Engineer: The target is a bacterial WYL domain-containing protein: MLPNTIQLISQAIKEKRCIAVRYHDQRQIRVVEPHAVYTDERGELVMDGYQTRGHSASGRPPPFWRPFRMSKITAVSVLKETFQPRVAEGFSANRLKYRSGLVAIVQDSQPAFAYVYPAQTTEIGPHLPDGLRR

The starting antibody Fv, numbered sequentially along its heavy (H:) and light (L:) chains, is: VH: QVQLVQSGAEVKKPGASVKVSCKASGYTFLDHWIHWVRQAPGQGLEWMGRILPIINLTKYAPRLQDRVTMTRDTSTSTVYMELSSLRSEDTAVYYCARGLRVFTKDRTGLDYWGQGTTVTVSS VL: DVVMTQSPLSLPVTLGQPASISCKSSQSLQDDEGINYLNWFQQRPGQSPRRLIYKASNRSSGVPDRFSGSGSGTDFTLKISRVEAEDVGVYYCMQDDKGTLTFGQGTRLEIK

A model of the two together, with the target as the first chain:
């Protein structure tokens, strides 16, 4: 259900909600604050997440940043728990990696309601979501 | 099976625009990047850009980004490449090619190519 | 931008003999897992390009086993163990590691 994974994670980014994920061949879940979905230089989808709880293959205890390859996410659930952008922990929307392949990104004062798949009038693409007026 | 069928040859004057179509069939259209590559007469291959249909995400070659636009129609599984402000040096065969599939680790890009569309720019 | 340099640019070969084409990249194409994002294409006269090799050494489906790719980092080689008449055409290397795709200039293989 990988296409649903984009929708679920983008919804969680828009609503600033934590997610529970299973990753790769691991059964243990991770609790993650999803901050951005973007493409890497090769065109693969990546989610920048701040992991607050759960498994770490390296043994490093949460919290930490991790780029999650979306092709390796095997299960995702959007949780009731919310978060604020982790600016103090290094998040910045101005990073170069977000400029050429951005799908969704947290915004401090905007819900990302205008971020939608192709069925809406608002275009998504390499631009930041701009359907939210202030 | 997997097919990419392009629109027919075009003759244009300098300053005009051209829009080439590429209709995909035989695979999951939404989940693959589609690339555009052109080849001037007697020359090598030049990458123009790519589009990911599921989210309408584009990336263009820097040399062309001011003149190229890629779009898609998900209902017909078709991508389009439009090149504006045509010059004689834009005379080329234009190819679409299937890129890697997102959501998998099997990264096998440019495995199927369209038949090519000849665009001639002359006065 | 990553510059891809092929040699030779013209390669006359006797039928049945081996052929070898070099491709050099201005930057390493190898990732942290050791994967090399280098591809080889064949373009027969009047035809669209056809992918022969991906990830430096993996043969695409339907490509004869006389074609092989090798190399890593910045230096790559396409080999044809025994050239056949149908192998006439132009061969391109291409990198898909660095955000944009760039091709080598092409190597024209001809039967002498």
């Amino acid at each position: 259900m990988l296409p649903n994974t984009i929708q679920l994670i983008s919804q969680a980014i828009k609503e600033k909600r934590c997610i529970a994920v299973r990753y790769h061949d691991q059964r243990q879940i991770r609790v993650v604050e999803p901050h951005a979905v973007y493409t890497d230089e090769r065109g693969e989808l990546v989610m920048d997440g701040y992991q607050t709880r759960g498994h770490s293959a390296s043994g490093r205890p949460p919290p930490f940043w991790r780029p999650f390859r979306m092709s390796k996410i095997t299960a995702v659930s959007v949780l009731k728990e919310t978060f604020q952008p982790r600016v103090a922990e290094g998040f910045s929307a101005n990073r170069l990696k977000y400029r050429s392949g951005l799908v969704a990104i947290v915004q401090d004062s905007q819900p990302a309601f205008a971020y939608v798949y192709p069925a809406q009038t608002t275009e998504i693409g390499p631009h930041l979501p701009d359907g939210l007026r202030r | 099976q997997v097919q990419l069928v392009q629109s027919g040859a075009e003759v244009k004057k300098p300053g005009a625009s051209v829009k080439v179509s590429c209709k995909a069939s035989g695979y999951t259209f939404l989940d693959h990047w589609i690339h555009w590559v052109r080849q001037a007469p007697g020359q090598g291959l030049e990458w123009m850009g790519r589009i990911l249909p599921i989210i309408n995400l584009t990336k263009y070659a820097p040399r062309l980004q001011d003149r190229v636009t890629m779009t898609r129609d998900t209902s017909t599984s078709t991508v389009y490449m439009e090149l504006s402000s045509l010059r004689s040096e834009d005379t080329a065969v234009y190819y679409c090619a299937r890129g890697l599939r997102v959501f998998t680790k099997d990264r096998t890009g440019l495995d199927y190519w369209g038949q090519g569309t000849t665009v001639t720019v002359s006065s | 931008d990553v510059v891809m340099t092929q040699s030779p640019l013209s390669l006359p070969v006797t039928l049945g003999q081996p052929a070898s084409i070099s491709c050099k990249s201005s930057q390493s194409l190898q990732d942290d897992e050791g994967i090399n994002y280098l591809n080889w294409f064949q373009q027969r006269p009047g035809q669209s390009p056809r992918r022969l090799i991906y990830k430096a050494s993996n043969r695409s489906s339907g490509v004869p086993d006389r074609f092989s790719g090798s190399g890593s980092g910045t230096d790559f080689t396409l080999k044809i163990s025994r050239v056949e008449a149908e192998d006439v055409g132009v061969y391109y290397c291409m990198q898909d590691d660095k955000g944009t795709l760039t091709f080598g200039q092409g190597t024209r293989l001809e039967i002498k």

Analyst: All structures and effects on binding discussed here are computed, not measured.

Engineer: What does Y to F at position L:37 do?

Analyst: Predicted binding is essentially unchanged, so the parent stays. Either ring at this CDR-L1 position rests against target R42, although the pose shifts. The hydroxyl seems to add little.

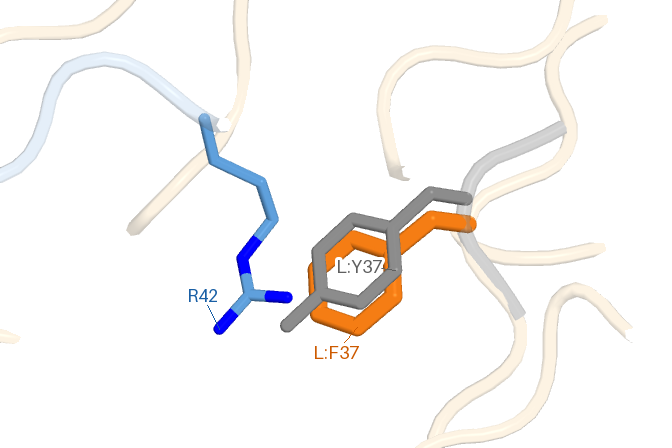
Y to F at position L:37, with the old side chain gray, the new one orange and target R42 blue. Each close-up shows one of several predicted models, with close polar atoms joined by dashes; only those that persist from model to model count as bonds in the text.

Engineer: And L to F at position H:57, in CDR-H2?

Analyst: That is expected to reduce affinity. Leucine lies against target T39 and G101, whereas the mutant cannot be placed reliably. The ring may be too bulky there.

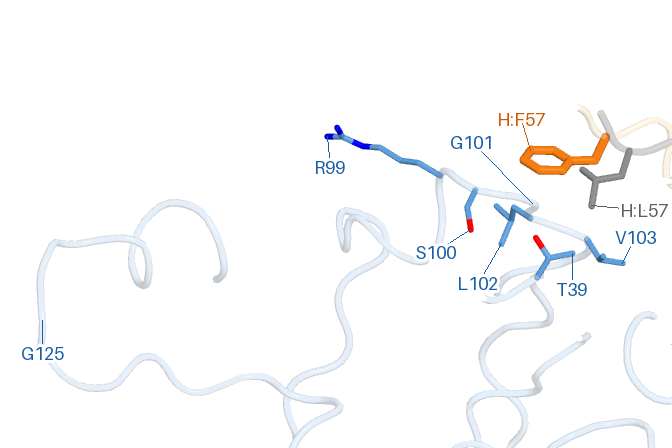
L to F at position H:57, with target residues including T39, G101 and L102.

Engineer: What about D to E at position L:31 together with D to W at position L:96?

Analyst: A predicted loss. These aspartates, in CDR-L1 and CDR-L3, only graze target R42, and the mutant has no dependable pose. Neither edit can be blamed alone.

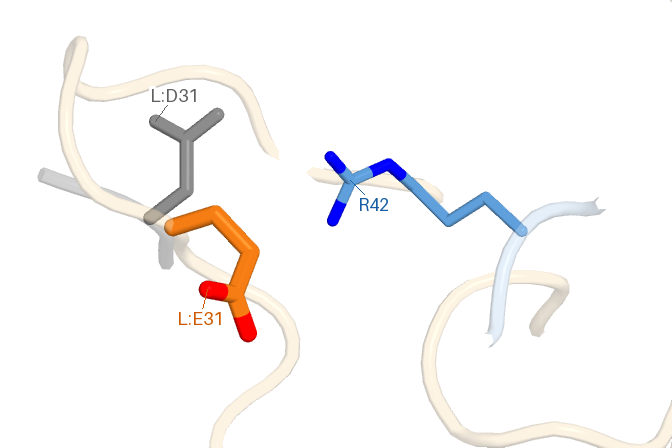
D to E at position L:31, with target R42.

Engineer: How does G to K at position L:99 fare?

Analyst: The modelled interaction gets weaker. This CDR-L3 glycine hydrogen-bonds to target E41, backbone to backbone, and with lysine the placement becomes uncertain. A side chain may hinder that close approach.

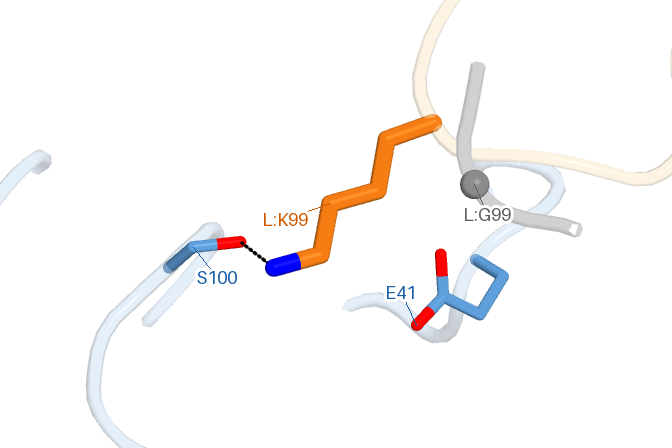
G to K at position L:99, with target E41 and S100.

Engineer: What happens with L to I at position H:57?

Analyst: Predicted binding is improved, and this mutant becomes the parent. The pose shifts, and leucine's packing against target T39 and G101 gives way to light contact with both and with target L102. Branching nearer the backbone may suit this surface, but the contacts alone don't explain the gain.

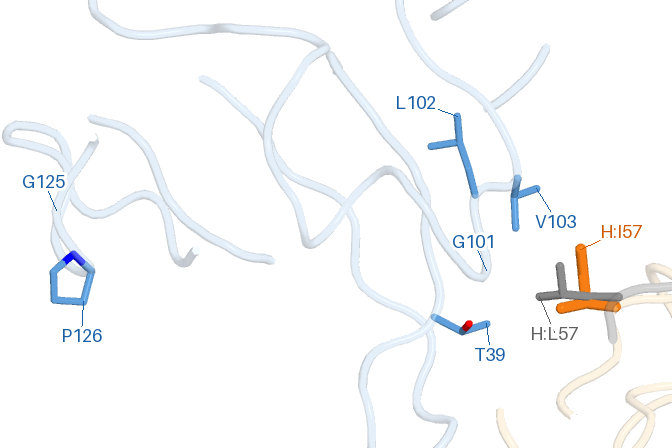
L to I at position H:57, with target residues including T39, G101 and L102.

Engineer: And I to H at position H:57?

Analyst: That mutant is less likely to bind, by the model. Histidine settles against target G101, where isoleucine only brushes that residue and its surroundings. A polar ring may fit less well than an aliphatic chain.

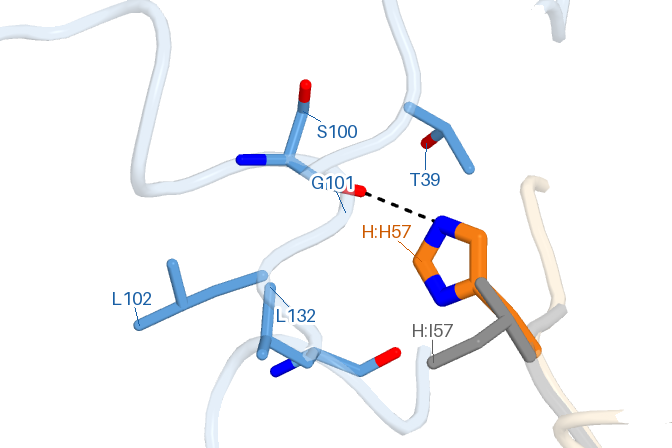
I to H at position H:57, with target residues including T39, S100 and G101.

Engineer: What about R to Y at position H:50, also in CDR-H2?

Analyst: A large predicted loss. In the parent, arginine hydrogen-bonds to the backbone of target E41, while the mutant finds no convincing pose. Tyrosine probably cannot reproduce the reach and geometry of that flexible donor.

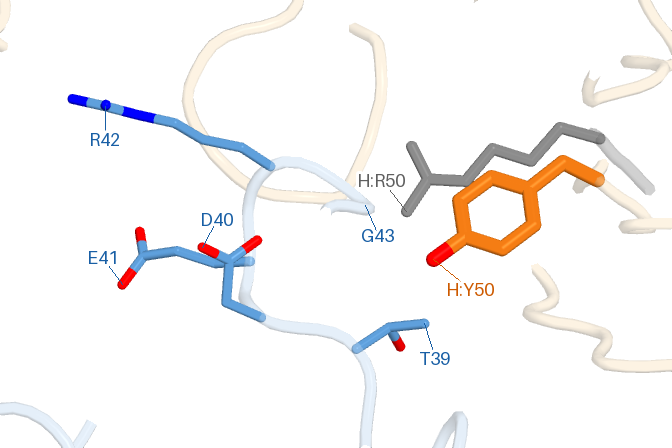
R to Y at position H:50, with target T39 through G43.

Engineer: What does D to W at position L:31 do?

Analyst: It is expected to reduce affinity sharply. Aspartate only skims target R42, yet tryptophan leaves the complex poorly defined. Added bulk or lost negative charge near that arginine could be responsible.

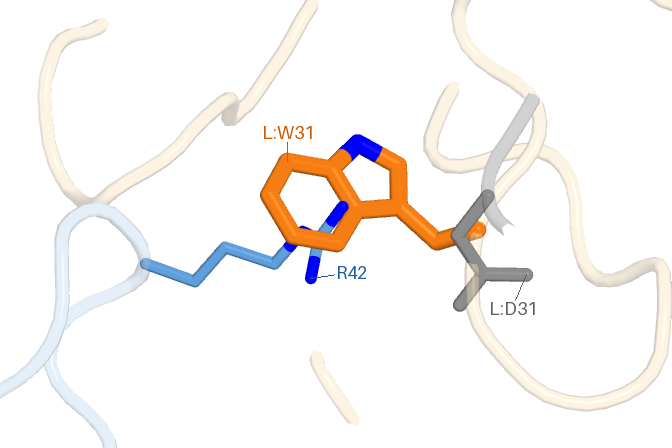
D to W at position L:31, overlaid on the parent's pose, with target R42.

Engineer: And I to Y at position H:55?

Analyst: The modelled interaction gets stronger, and the edit is carried forward. In the parent, this CDR-H2 isoleucine touches I6 in a target helix, whereas tyrosine lies against V103 in a target strand. The larger ring may cover this hydrophobic patch better.

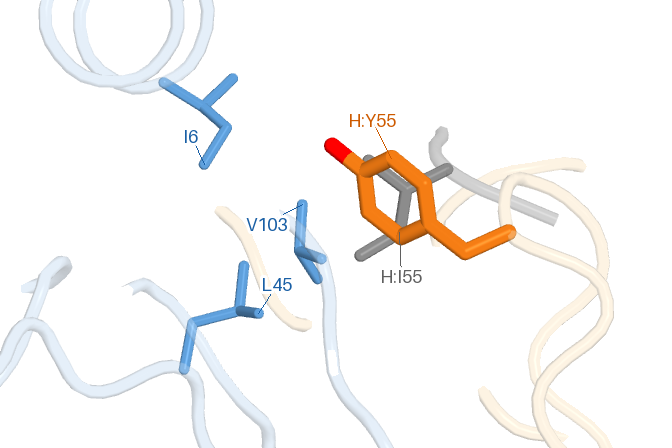
I to Y at position H:55, with target I6, L45 and V103.

Engineer: How about W to F at position H:33 with R to H at position H:50?

Analyst: Predicted binding is greatly reduced. The CDR-H1 tryptophan rests on target T39 and G43 and hydrogen-bonds to the G43 backbone, while the arginine bonds to the backbone of target E41. The mutant has no reliable placement. Phenylalanine lacks a donor and histidine is shorter than arginine, so both bonds may suffer, but the effects cannot be separated.

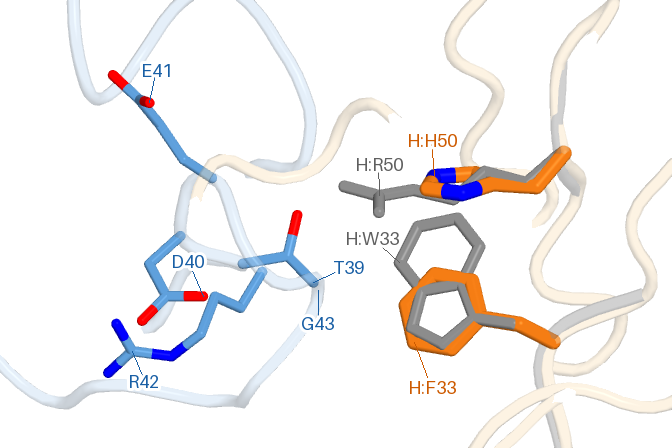
W to F at position H:33 and R to H at position H:50, overlaid on the parent's pose, with target T39 through G43.

Engineer: What comes of V to F at position H:102, in CDR-H3?

Analyst: The modelled interaction gets much weaker. Valine contacts target L45, and phenylalanine reaches target I6 as well, but the pose shifts. H:F103 loses both those residues, and H:W33 loses its hydrogen bond to target G43. The new ring apparently displaces its neighbour, and a new backbone hydrogen bond from L:D97 to target R42 doesn't compensate.

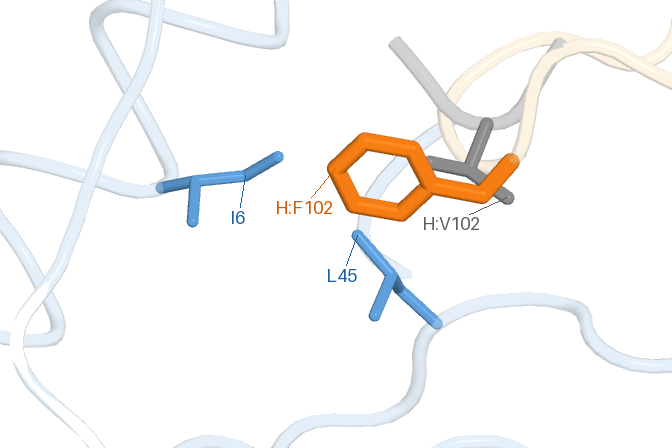
V to F at position H:102, with the parent overlaid on the mutant's pose beside target I6 and L45.

Engineer: And G to A at position L:99?

Analyst: This mutant is far less likely to bind, by the model. Glycine makes only glancing contact with target E41 in this parent, yet alanine yields no trustworthy pose. Together with the lysine result, that suggests the loop needs glycine's small size or backbone freedom.

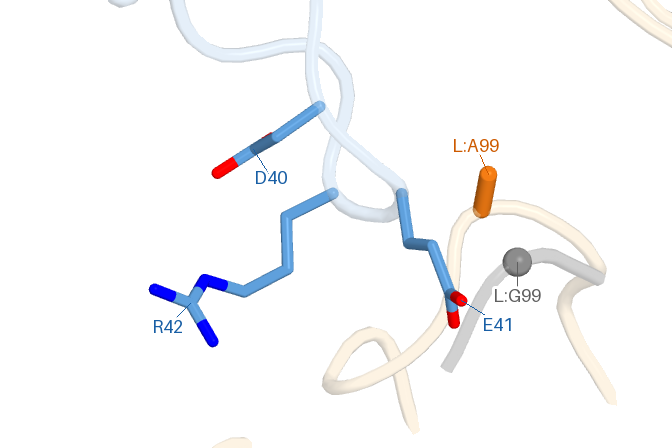
G to A at position L:99, overlaid on the parent's pose, with target D40, E41 and R42.

Engineer: What about T to P at position L:100 with L to F at position L:101?

Analyst: A predicted gain, so both CDR-L3 edits join the parent. Neither old residue contacts the target consistently, nor does the proline. Phenylalanine lies against target R42, and H:R50 gains a hydrogen bond to the backbone of target D40. Aromatic faces suit arginine, and proline may stiffen the loop, but neither edit can take the credit alone.

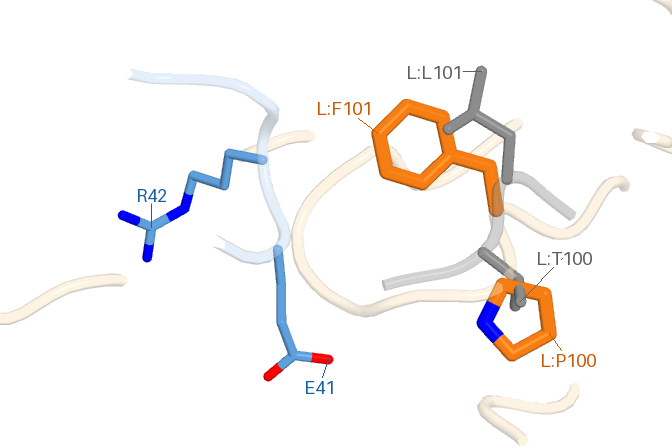
T to P at position L:100 and L to F at position L:101, with target E41 and R42.

Engineer: What does D to E at position L:31 do by itself?

Analyst: Predicted binding is reduced. Aspartate's faint contact with target R42 is replaced by a salt bridge from the longer glutamate to target R69. That looks favorable, so the contacts leave the loss unexplained.

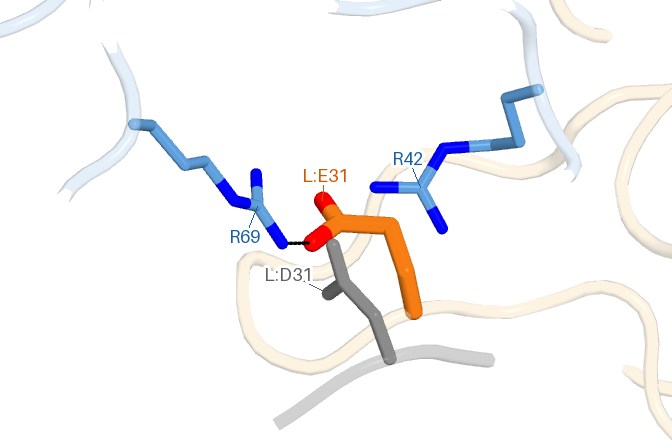
D to E at position L:31, with target R42 and R69.

Engineer: And W to Y at position H:33?

Analyst: Expected affinity is about the same, and the parent keeps tryptophan. Tyrosine no longer leans on target T39, but retains the packing and backbone hydrogen bond at target G43. An aromatic ring bearing a donor seems to be what matters.

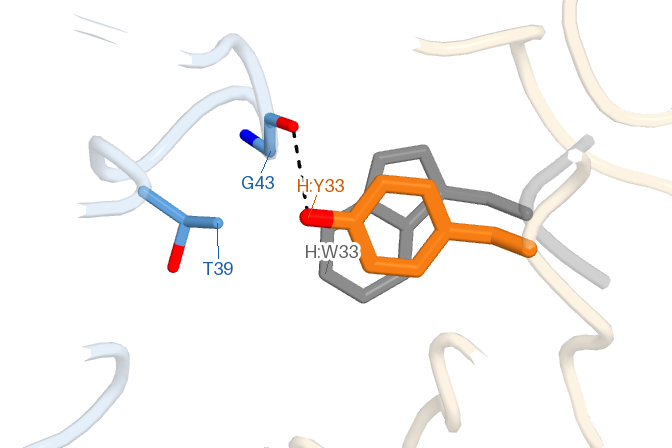
W to Y at position H:33, with target T39 and G43.

Engineer: How does I to V at position H:57 fare?

Analyst: It is expected to reduce affinity. Both side chains sit against target G101, and H:L100 even gains contact with target G43 and E44. The contacts don't account for the loss, though valine may be too short for the best fit.

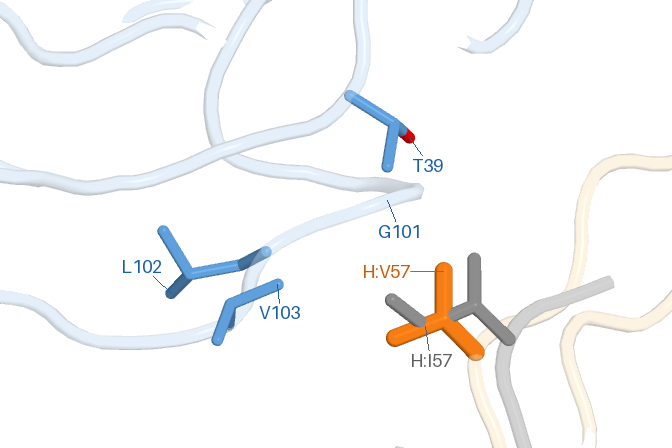
I to V at position H:57, with target T39, G101, L102 and V103.

Engineer: Which design ranks highest overall?

Analyst: The one combining H:Y55, H:I57, L:P100 and L:F101: VH: QVQLVQSGAEVKKPGASVKVSCKASGYTFLDHWIHWVRQAPGQGLEWMGRILPIYNITKYAPRLQDRVTMTRDTSTSTVYMELSSLRSEDTAVYYCARGLRVFTKDRTGLDYWGQGTTVTVSS VL: DVVMTQSPLSLPVTLGQPASISCKSSQSLQDDEGINYLNWFQQRPGQSPRRLIYKASNRSSGVPDRFSGSGSGTDFTLKISRVEAEDVGVYYCMQDDKGPFTFGQGTRLEIK

Its predicted binding is greatly improved over the start, with moderate confidence in the modelled interface.

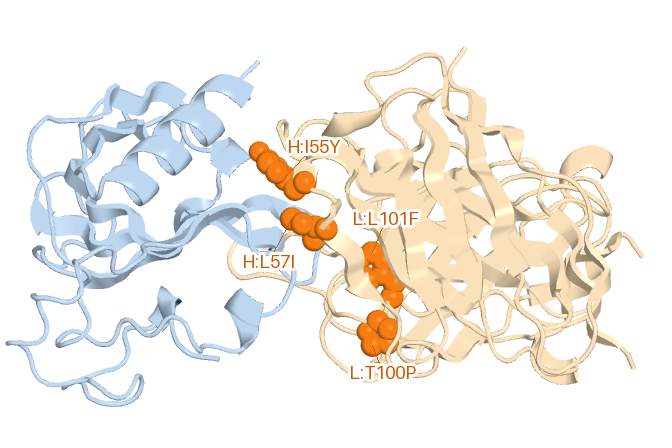
The whole final complex, with the target pale blue, the binder pale orange and side chains that differ from the start as orange spheres.

Engineer: What does this target want from a binder?

Analyst: The predictions favor hydrogen bonds along the target stretch from D40 to G43, made by arginine at H:50, tryptophan or tyrosine at H:33, and the backbone of glycine at L:99. Around target R42, they favor aromatic rings at L:37 and L:101, alongside a salt bridge from L:D97.

On the target's hydrophobic patch, they favor tyrosine at H:55 against I6 and V103, and a compact valine at H:102 against L45, leaving H:F103 room to cover P3, I6 and L45. Isoleucine is the best of the residues compared at H:57, beside target G101. H:K105 also touches target S71 and L:E33 pairs with target K72, though no mutant tests either.

The predictions argue against rings at H:57 or H:102, lengthening L:D31, replacing H:R50, or adding a side chain at L:99.